User: How can a nanobody grip a site that mixes greasy helical side chains, flexible lysines and a polar loop? The target is an ACB domain-containing protein from Ecdysozoa.

Target: MAFEEAADKVKKLKTSPNNDELLELYALYKQGTVGDNNTAKPGMLDMKGKAKWSAWDGKKGTPQAKAKELYIAKVDELVGKYGLQ

Starting nanobody: EVQLVESGGGLVQPGGSLRLSCAASGFSFSSAYNIGWVRRAPGKGEELVARLDTILDITSYADSVKGRFTISADISKNTAYLQMNSLRVEDTAVYYCARGRLGGPVTAGGFDYWGQGTLVTVSS

Computed backbone of the complex, before any changes:
């Protein structure tokens, strides 16, 4: 509920998150919902996929429950920084 | 040179549907941007009706269209779409496809490249 509510809040930010903020949100979301990255690194031509993969891989070792807490905290930070519509 | 070319506008009855397309050139949807649809109705200012980022496909919608309009993109075709359902007379406007940098406001002012627009008229 709190995790899903945070994900919904991201859609309502007055400012669109920048690239680094989007990658952090992605990494914490994947770590929280899937756990450690166990996928192969994408190929050279997939620059967006490589950035997302590397961000998720950087969270390896974070327990899923903790990753969800960090995701919620990140969204709250962005809400404080940007405001909600 | 960055270009955005809209198509799919026309005359439709209230309750009807249209799908707008936006073909992009001079940049790739695989790069980090916001893609949006801005409309301008007669005598009114600019309204950002929908946007998505090209990284996570996070979408935002104006309250006036939420639940009725859907923005999407096809990276392989470098084309964005606006599916407009349950159209109302109030949706009559010129619709512009637009590109903006990430980190900008979720308003028409957050977009720096615009197409020429496509007219949507909702009338009996």
């Amino acid at each position: 509920m709190a995790f899903e509510e945070a994900a919904d809040k991201v859609k309502k930010l007055k400012t669109s998150p920048n690239n680094d903020e989007l990658l952090e949100l992605y990494a914490l979301y994947k770590q929280g919902t899937v756990g450690d990255n166990n996928t192969a690194k994408p190929g050279m031509l997939d620059m967006k996929g490589k950035a997302k993969w590397s961000a998720w891989d950087g969270k390896k070792g974070t327990p899923q429950a903790k990753a969800k807490e960090l995701y919620i905290a990140k969204v709250d930070e962005l809400v404080g920084k940007y405001g909600l519509q | 040179e960055v270009q955005l070319v809209e198509s799919g506008g026309g005359l439709v009855q209230p309750g009807g549907s249209l799908r707008l397309s936006c073909a992009a050139s001079g940049f790739s949807f695989s790069s980090a941007y916001n893609i949006g649809w801005v409309r301008r109705a007669p005598g009114k200012g600019e309204e950002l009706v929908a946007r998505l980022d090209t990284i996570l496909d996070i979408t935002s919608y104006a309250d006036s269209v939420k639940g009725r309009f859907t923005i999407s993109a096809d990276i392989s075709k470098n084309t964005a779409y606006l599916q407009m359902n349950s159209l109302r007379v109030e949706d009559t406007a010129v619709y512009y496809c637009a590109r903006g940098r990430l980190g900008g406001p979720v308003t028409a002012g957050g977009f720096d490249y615009w197409g020429q627009g496509t007219l949507v008229t909702v009338s009996s």

Model: It has to combine nonpolar packing with hydrogen bonds. The starting binder's CDR2 lies against the target's helices around L22, Y26 and K48, while its CDR3 pairs with the backbone of target loop residues K14 and S16. Numbering is sequential along each chain, not an antibody scheme. All structures and outcomes here are computed, not measured.

User: What does S to G at position 31 do?

Model: The binder's S31, in CDR1, has no stable contact with the target. The variant ranks about the same and is set aside. Glycine makes no lasting contact either, so there is probably little to lose.

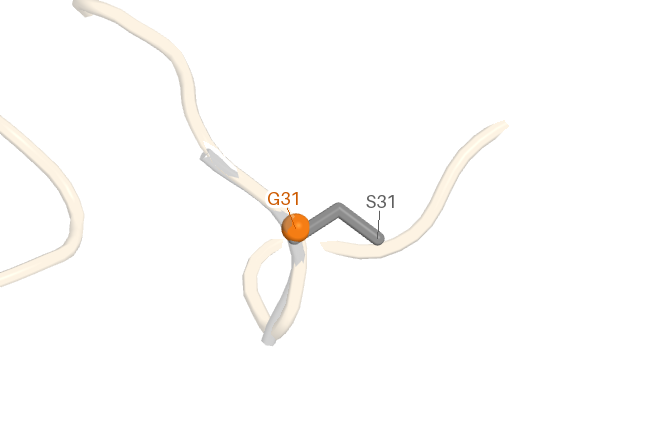
S to G at position 31, with no target residue near enough to draw; close-ups show old side chains gray, new ones orange and target residues blue. Here and below, any dashes link polar atoms that lie close in one sampled model; the description keeps to bonds found in a majority of the models.

User: And S to G at position 30?

Model: S30, also in CDR1, only grazes the target's K48. This variant ranks far lower than the start. It has no reliable pose, which so faint a contact does not explain.

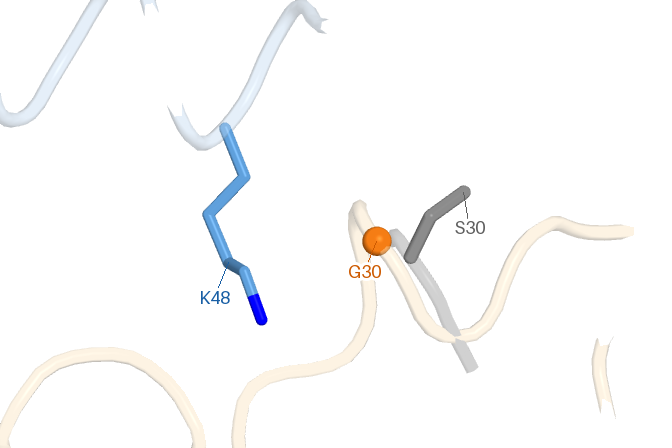
S to G at position 30, with target K48.

User: What about R to T at position 51?

Model: R51 in CDR2 just brushes the target's S16. The substitution is predicted to diminish binding greatly. No dependable pose emerges; perhaps arginine supports the binder's own loops in a way threonine cannot.

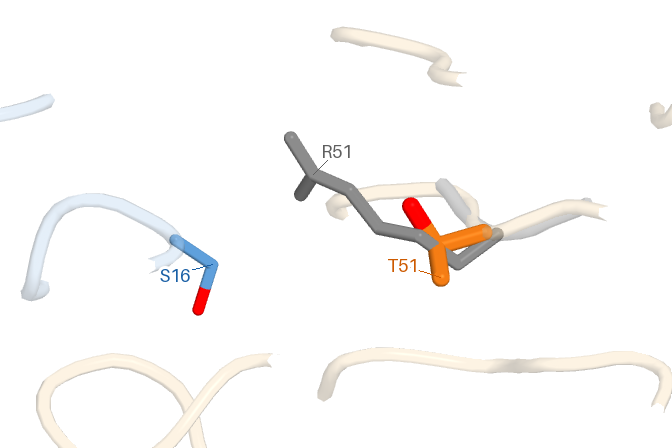
R to T at position 51, laid onto the earlier design's pose, with target S16.

User: How does D to F at position 53 fare?

Model: D53 in CDR2 rests against the target's L22. The variant ranks far worse and cannot be placed with confidence. Although leucine is a nonpolar neighbour, a rigid ring may not fit here, or the acidic group may be needed.

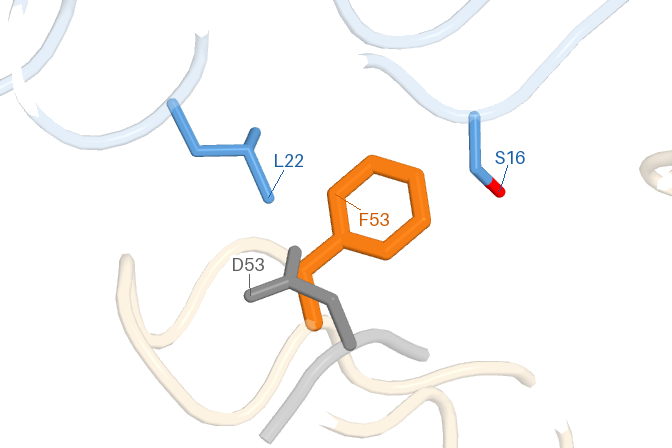
D to F at position 53, with target S16 and L22.

User: And N to R at position 34?

Model: N34 in CDR1 hydrogen-bonds to the target's S16. This variant is expected to be a much weaker binder. Its pose is uncertain, but long, charged arginine plausibly overshoots a partner that the short amide reaches neatly.

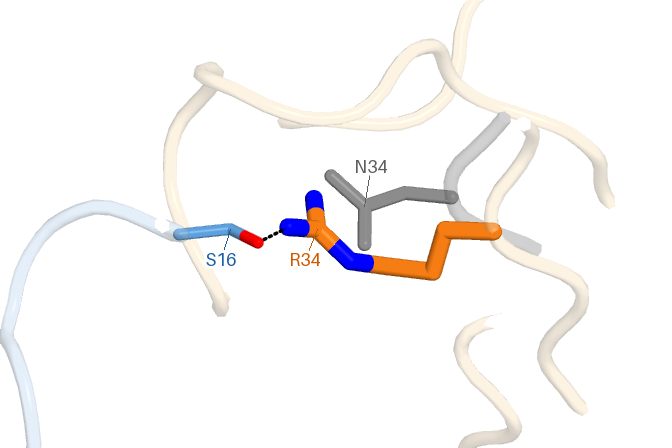
N to R at position 34, with target S16.

User: What happens with R to S at position 101?

Model: R101 in CDR3 makes only glancing contact with the target's S16. The ranking hardly moves, so the start remains the best design so far. Serine keeps that faint contact, suggesting that arginine's length and charge add little here.

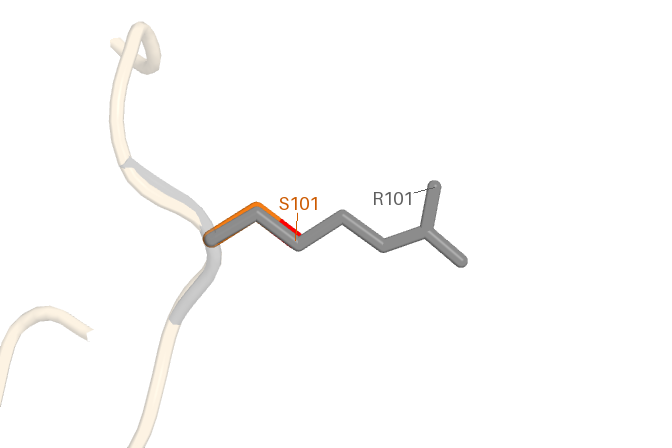
R to S at position 101, with no target residue near enough to draw.

User: What about I to L at position 55?

Model: I55 in CDR2 lies against the target's L22 and K48, and its backbone hydrogen-bonds to K52. The variant ranks higher and becomes the best design so far. Leucine packs against target L23 and K52 as well as L22 and K48, though the bond to K52 disappears. Elsewhere, the binder's F29 backbone gains a hydrogen bond to target K48, binder L56 meets target K52, and binder G104 loses a bond to target S16. Moving the side chain's branch farther from the backbone probably fits this nonpolar patch better.

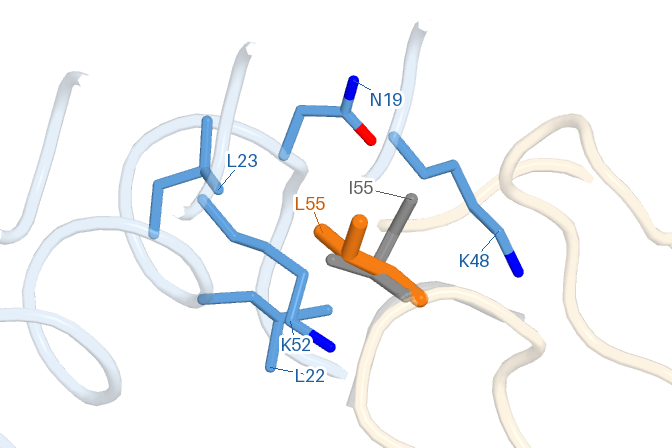
I to L at position 55, with target N19, L22, L23, K48 and K52.

User: With L55 in place, what does D to E at position 53 do?

Model: D53 still sits against the target's L22. The substitution is predicted to boost binding and is carried forward. Glutamate keeps that contact, and the binder's L55 regains its backbone hydrogen bond to target K52. Binder L56 loses its packing against K52, and binder S60 its bond to the target's K11 backbone. Unlike phenylalanine, glutamate adds reach while staying flexible and acidic, which may let CDR2 settle more comfortably.

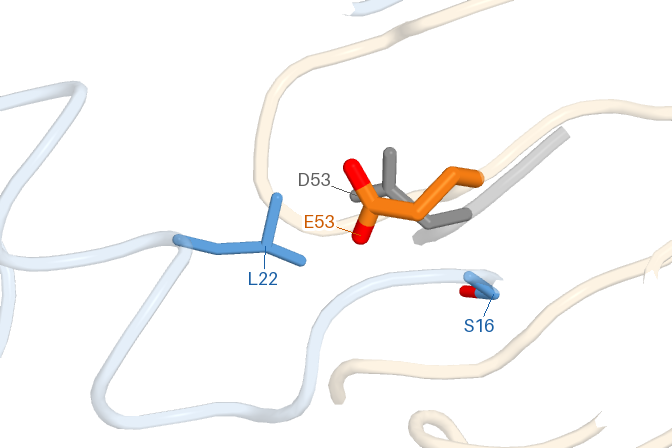
D to E at position 53, with target S16 and L22.

User: How does S to G at position 30 fare on this background?

Model: S30 still skims the target's K48. The variant ranks level with the best design so far and is not kept. Glycine skims K48 too. Given the earlier large drop, tolerance here seems to depend on the rest of the interface.

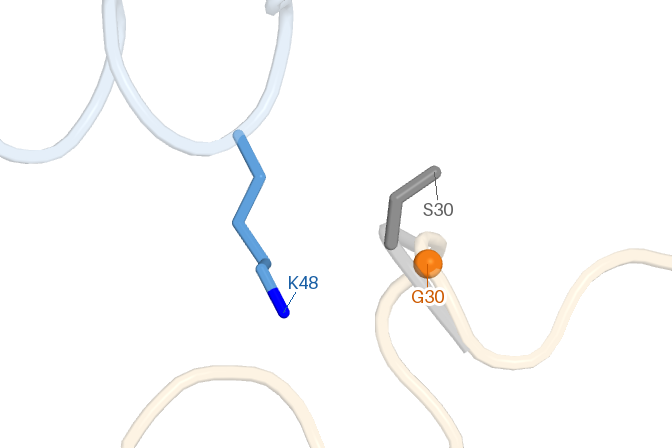
S to G at position 30, with target K48.

User: And S to G at position 31 on this background?

Model: S31 still lacks a steady partner. Predicted binding is essentially unchanged, and serine stays. Glycine now brushes the target's K48, apparently too lightly to matter.

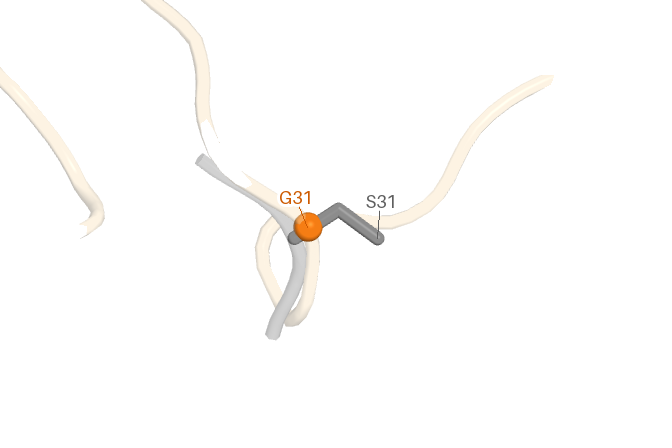
S to G at position 31, with no target residue near enough to draw.

User: What about S to L at position 31?

Model: This replaces the same unengaged serine. Again the ranking is similar, and the substitution is not kept. Leucine only grazes the target's K48, so this position probably lies too far out for added bulk to help.

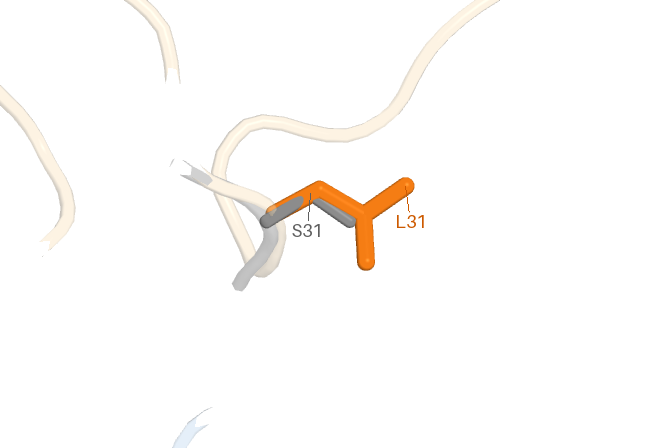
S to L at position 31, with no target residue near enough to draw.

User: What does I to F at position 58 do?

Model: I58 in CDR2 leans on the target's K11. The variant ranks lower than the best design so far. Phenylalanine touches target V10 and L22 as well as K11, so lost packing is not the explanation. The ring may crowd its neighbours.

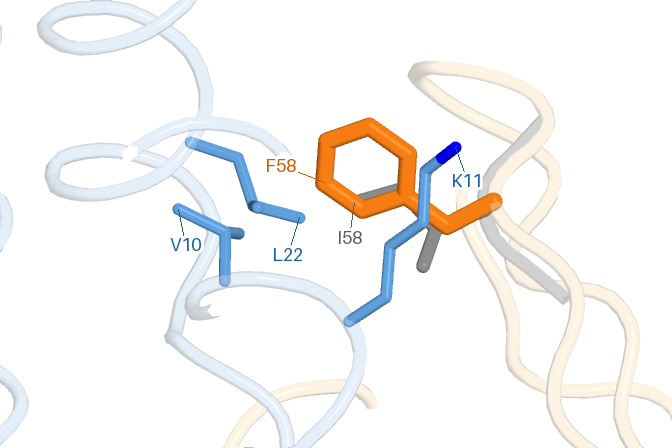
I to F at position 58, with target V10, K11 and L22.

User: And V to W at position 106?

Model: V106 in CDR3 lies along the target's K14, T15 and S16, with a backbone-to-backbone hydrogen bond to K14. A much weaker binder is expected. Tryptophan retains all those contacts, so they do not explain the drop. Its bulk may be hard to accommodate, or branched valine may better favor the extended backbone suited to pairing.

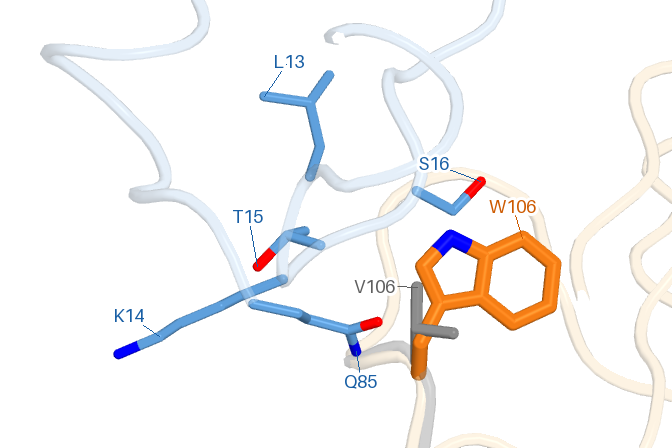
V to W at position 106, with target L13, K14, T15, S16 and Q85.

User: How about R to K at position 51?

Model: R51 now lightly touches the target's K11 and S16. The variant ranks worse. Lysine brushes only S16. Together with the threonine result, this suggests that arginine's reach or its guanidinium group matters beyond positive charge alone.

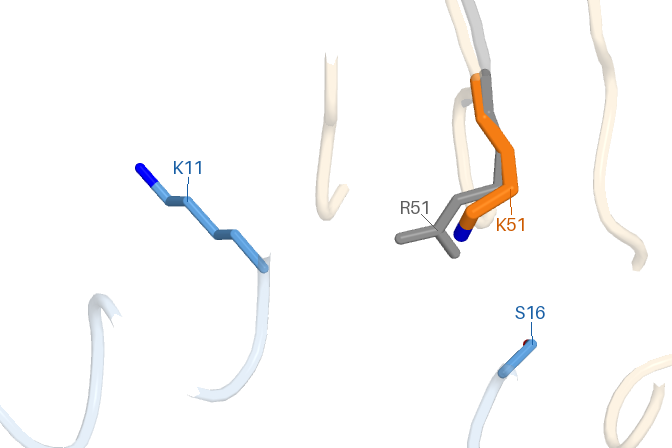
R to K at position 51, with target K11 and S16.

User: What happens with G to F at position 104?

Model: G104 in CDR3 pairs backbone to backbone with the target's S16. The variant ranks about equal, so glycine stays. Phenylalanine preserves the hydrogen bond without adding packing, probably because its ring finds no useful surface.

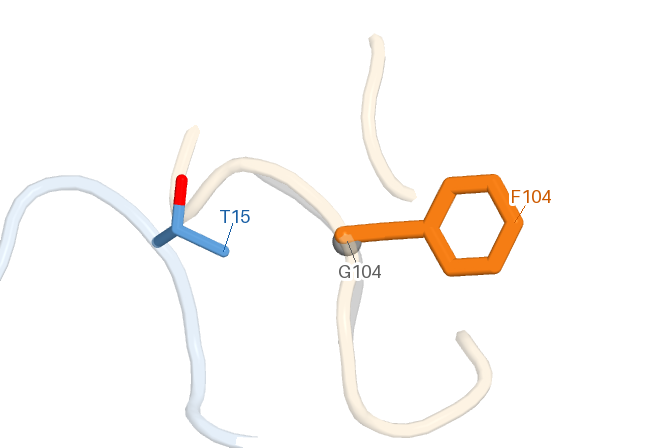
G to F at position 104, with target T15.

User: And V to P at position 106?

Model: V106 covers the target's K14 to S16 and bonds to the K14 backbone. Predicted binding diminishes sharply, and no trustworthy pose remains. Proline lacks a backbone NH and restricts the chain's shape, so it likely disrupts the pairing.

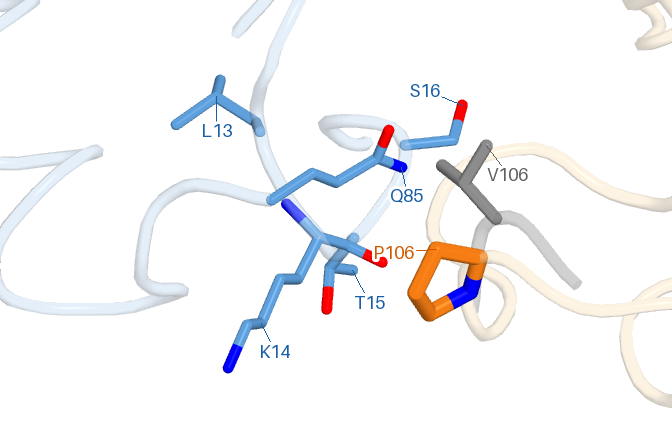
V to P at position 106, laid onto the earlier design's pose, with target L13, K14, T15, S16 and Q85.

User: Which design is best overall?

Model: The one combining I to L at position 55 with D to E at position 53. It ranks far higher than the start, and its predicted interface is moderately confident.

Final nanobody: EVQLVESGGGLVQPGGSLRLSCAASGFSFSSAYNIGWVRRAPGKGEELVARLETLLDITSYADSVKGRFTISADISKNTAYLQMNSLRVEDTAVYYCARGRLGGPVTAGGFDYWGQGTLVTVSS

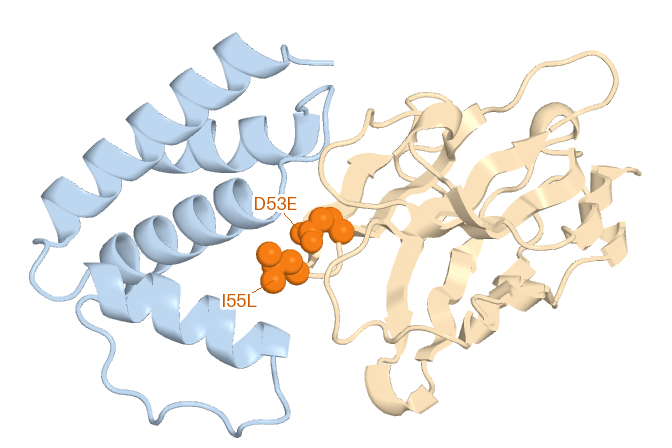
The final complex, with the target pale blue, the binder pale orange and side chains that differ from the start as orange spheres.

User: What does this target want from a binder?

Model: At the helices, the predictions favor leucine at binder position 55, against target L22, L23, K48 and K52, and flexible, acidic glutamate at 53. The binder's L56 and L102 add packing around target L22, and its F29 and T54 backbones bond to target K48, though no variant tests these positions.

Along the target's K14 to S16 loop, they favor backbone pairing through binder positions 103, 104 and 106, with compact valine at 106 and a short hydrogen-bonding side chain at 34. They also favor keeping the binder's R51 and I58, and avoiding aromatic bulk at 53, 58 and 106, proline at 106 and arginine at 34. Positions 31, 101 and 104 tolerate the substitutions tried, while glycine at 30 is tolerated only in the design carrying E53 and L55.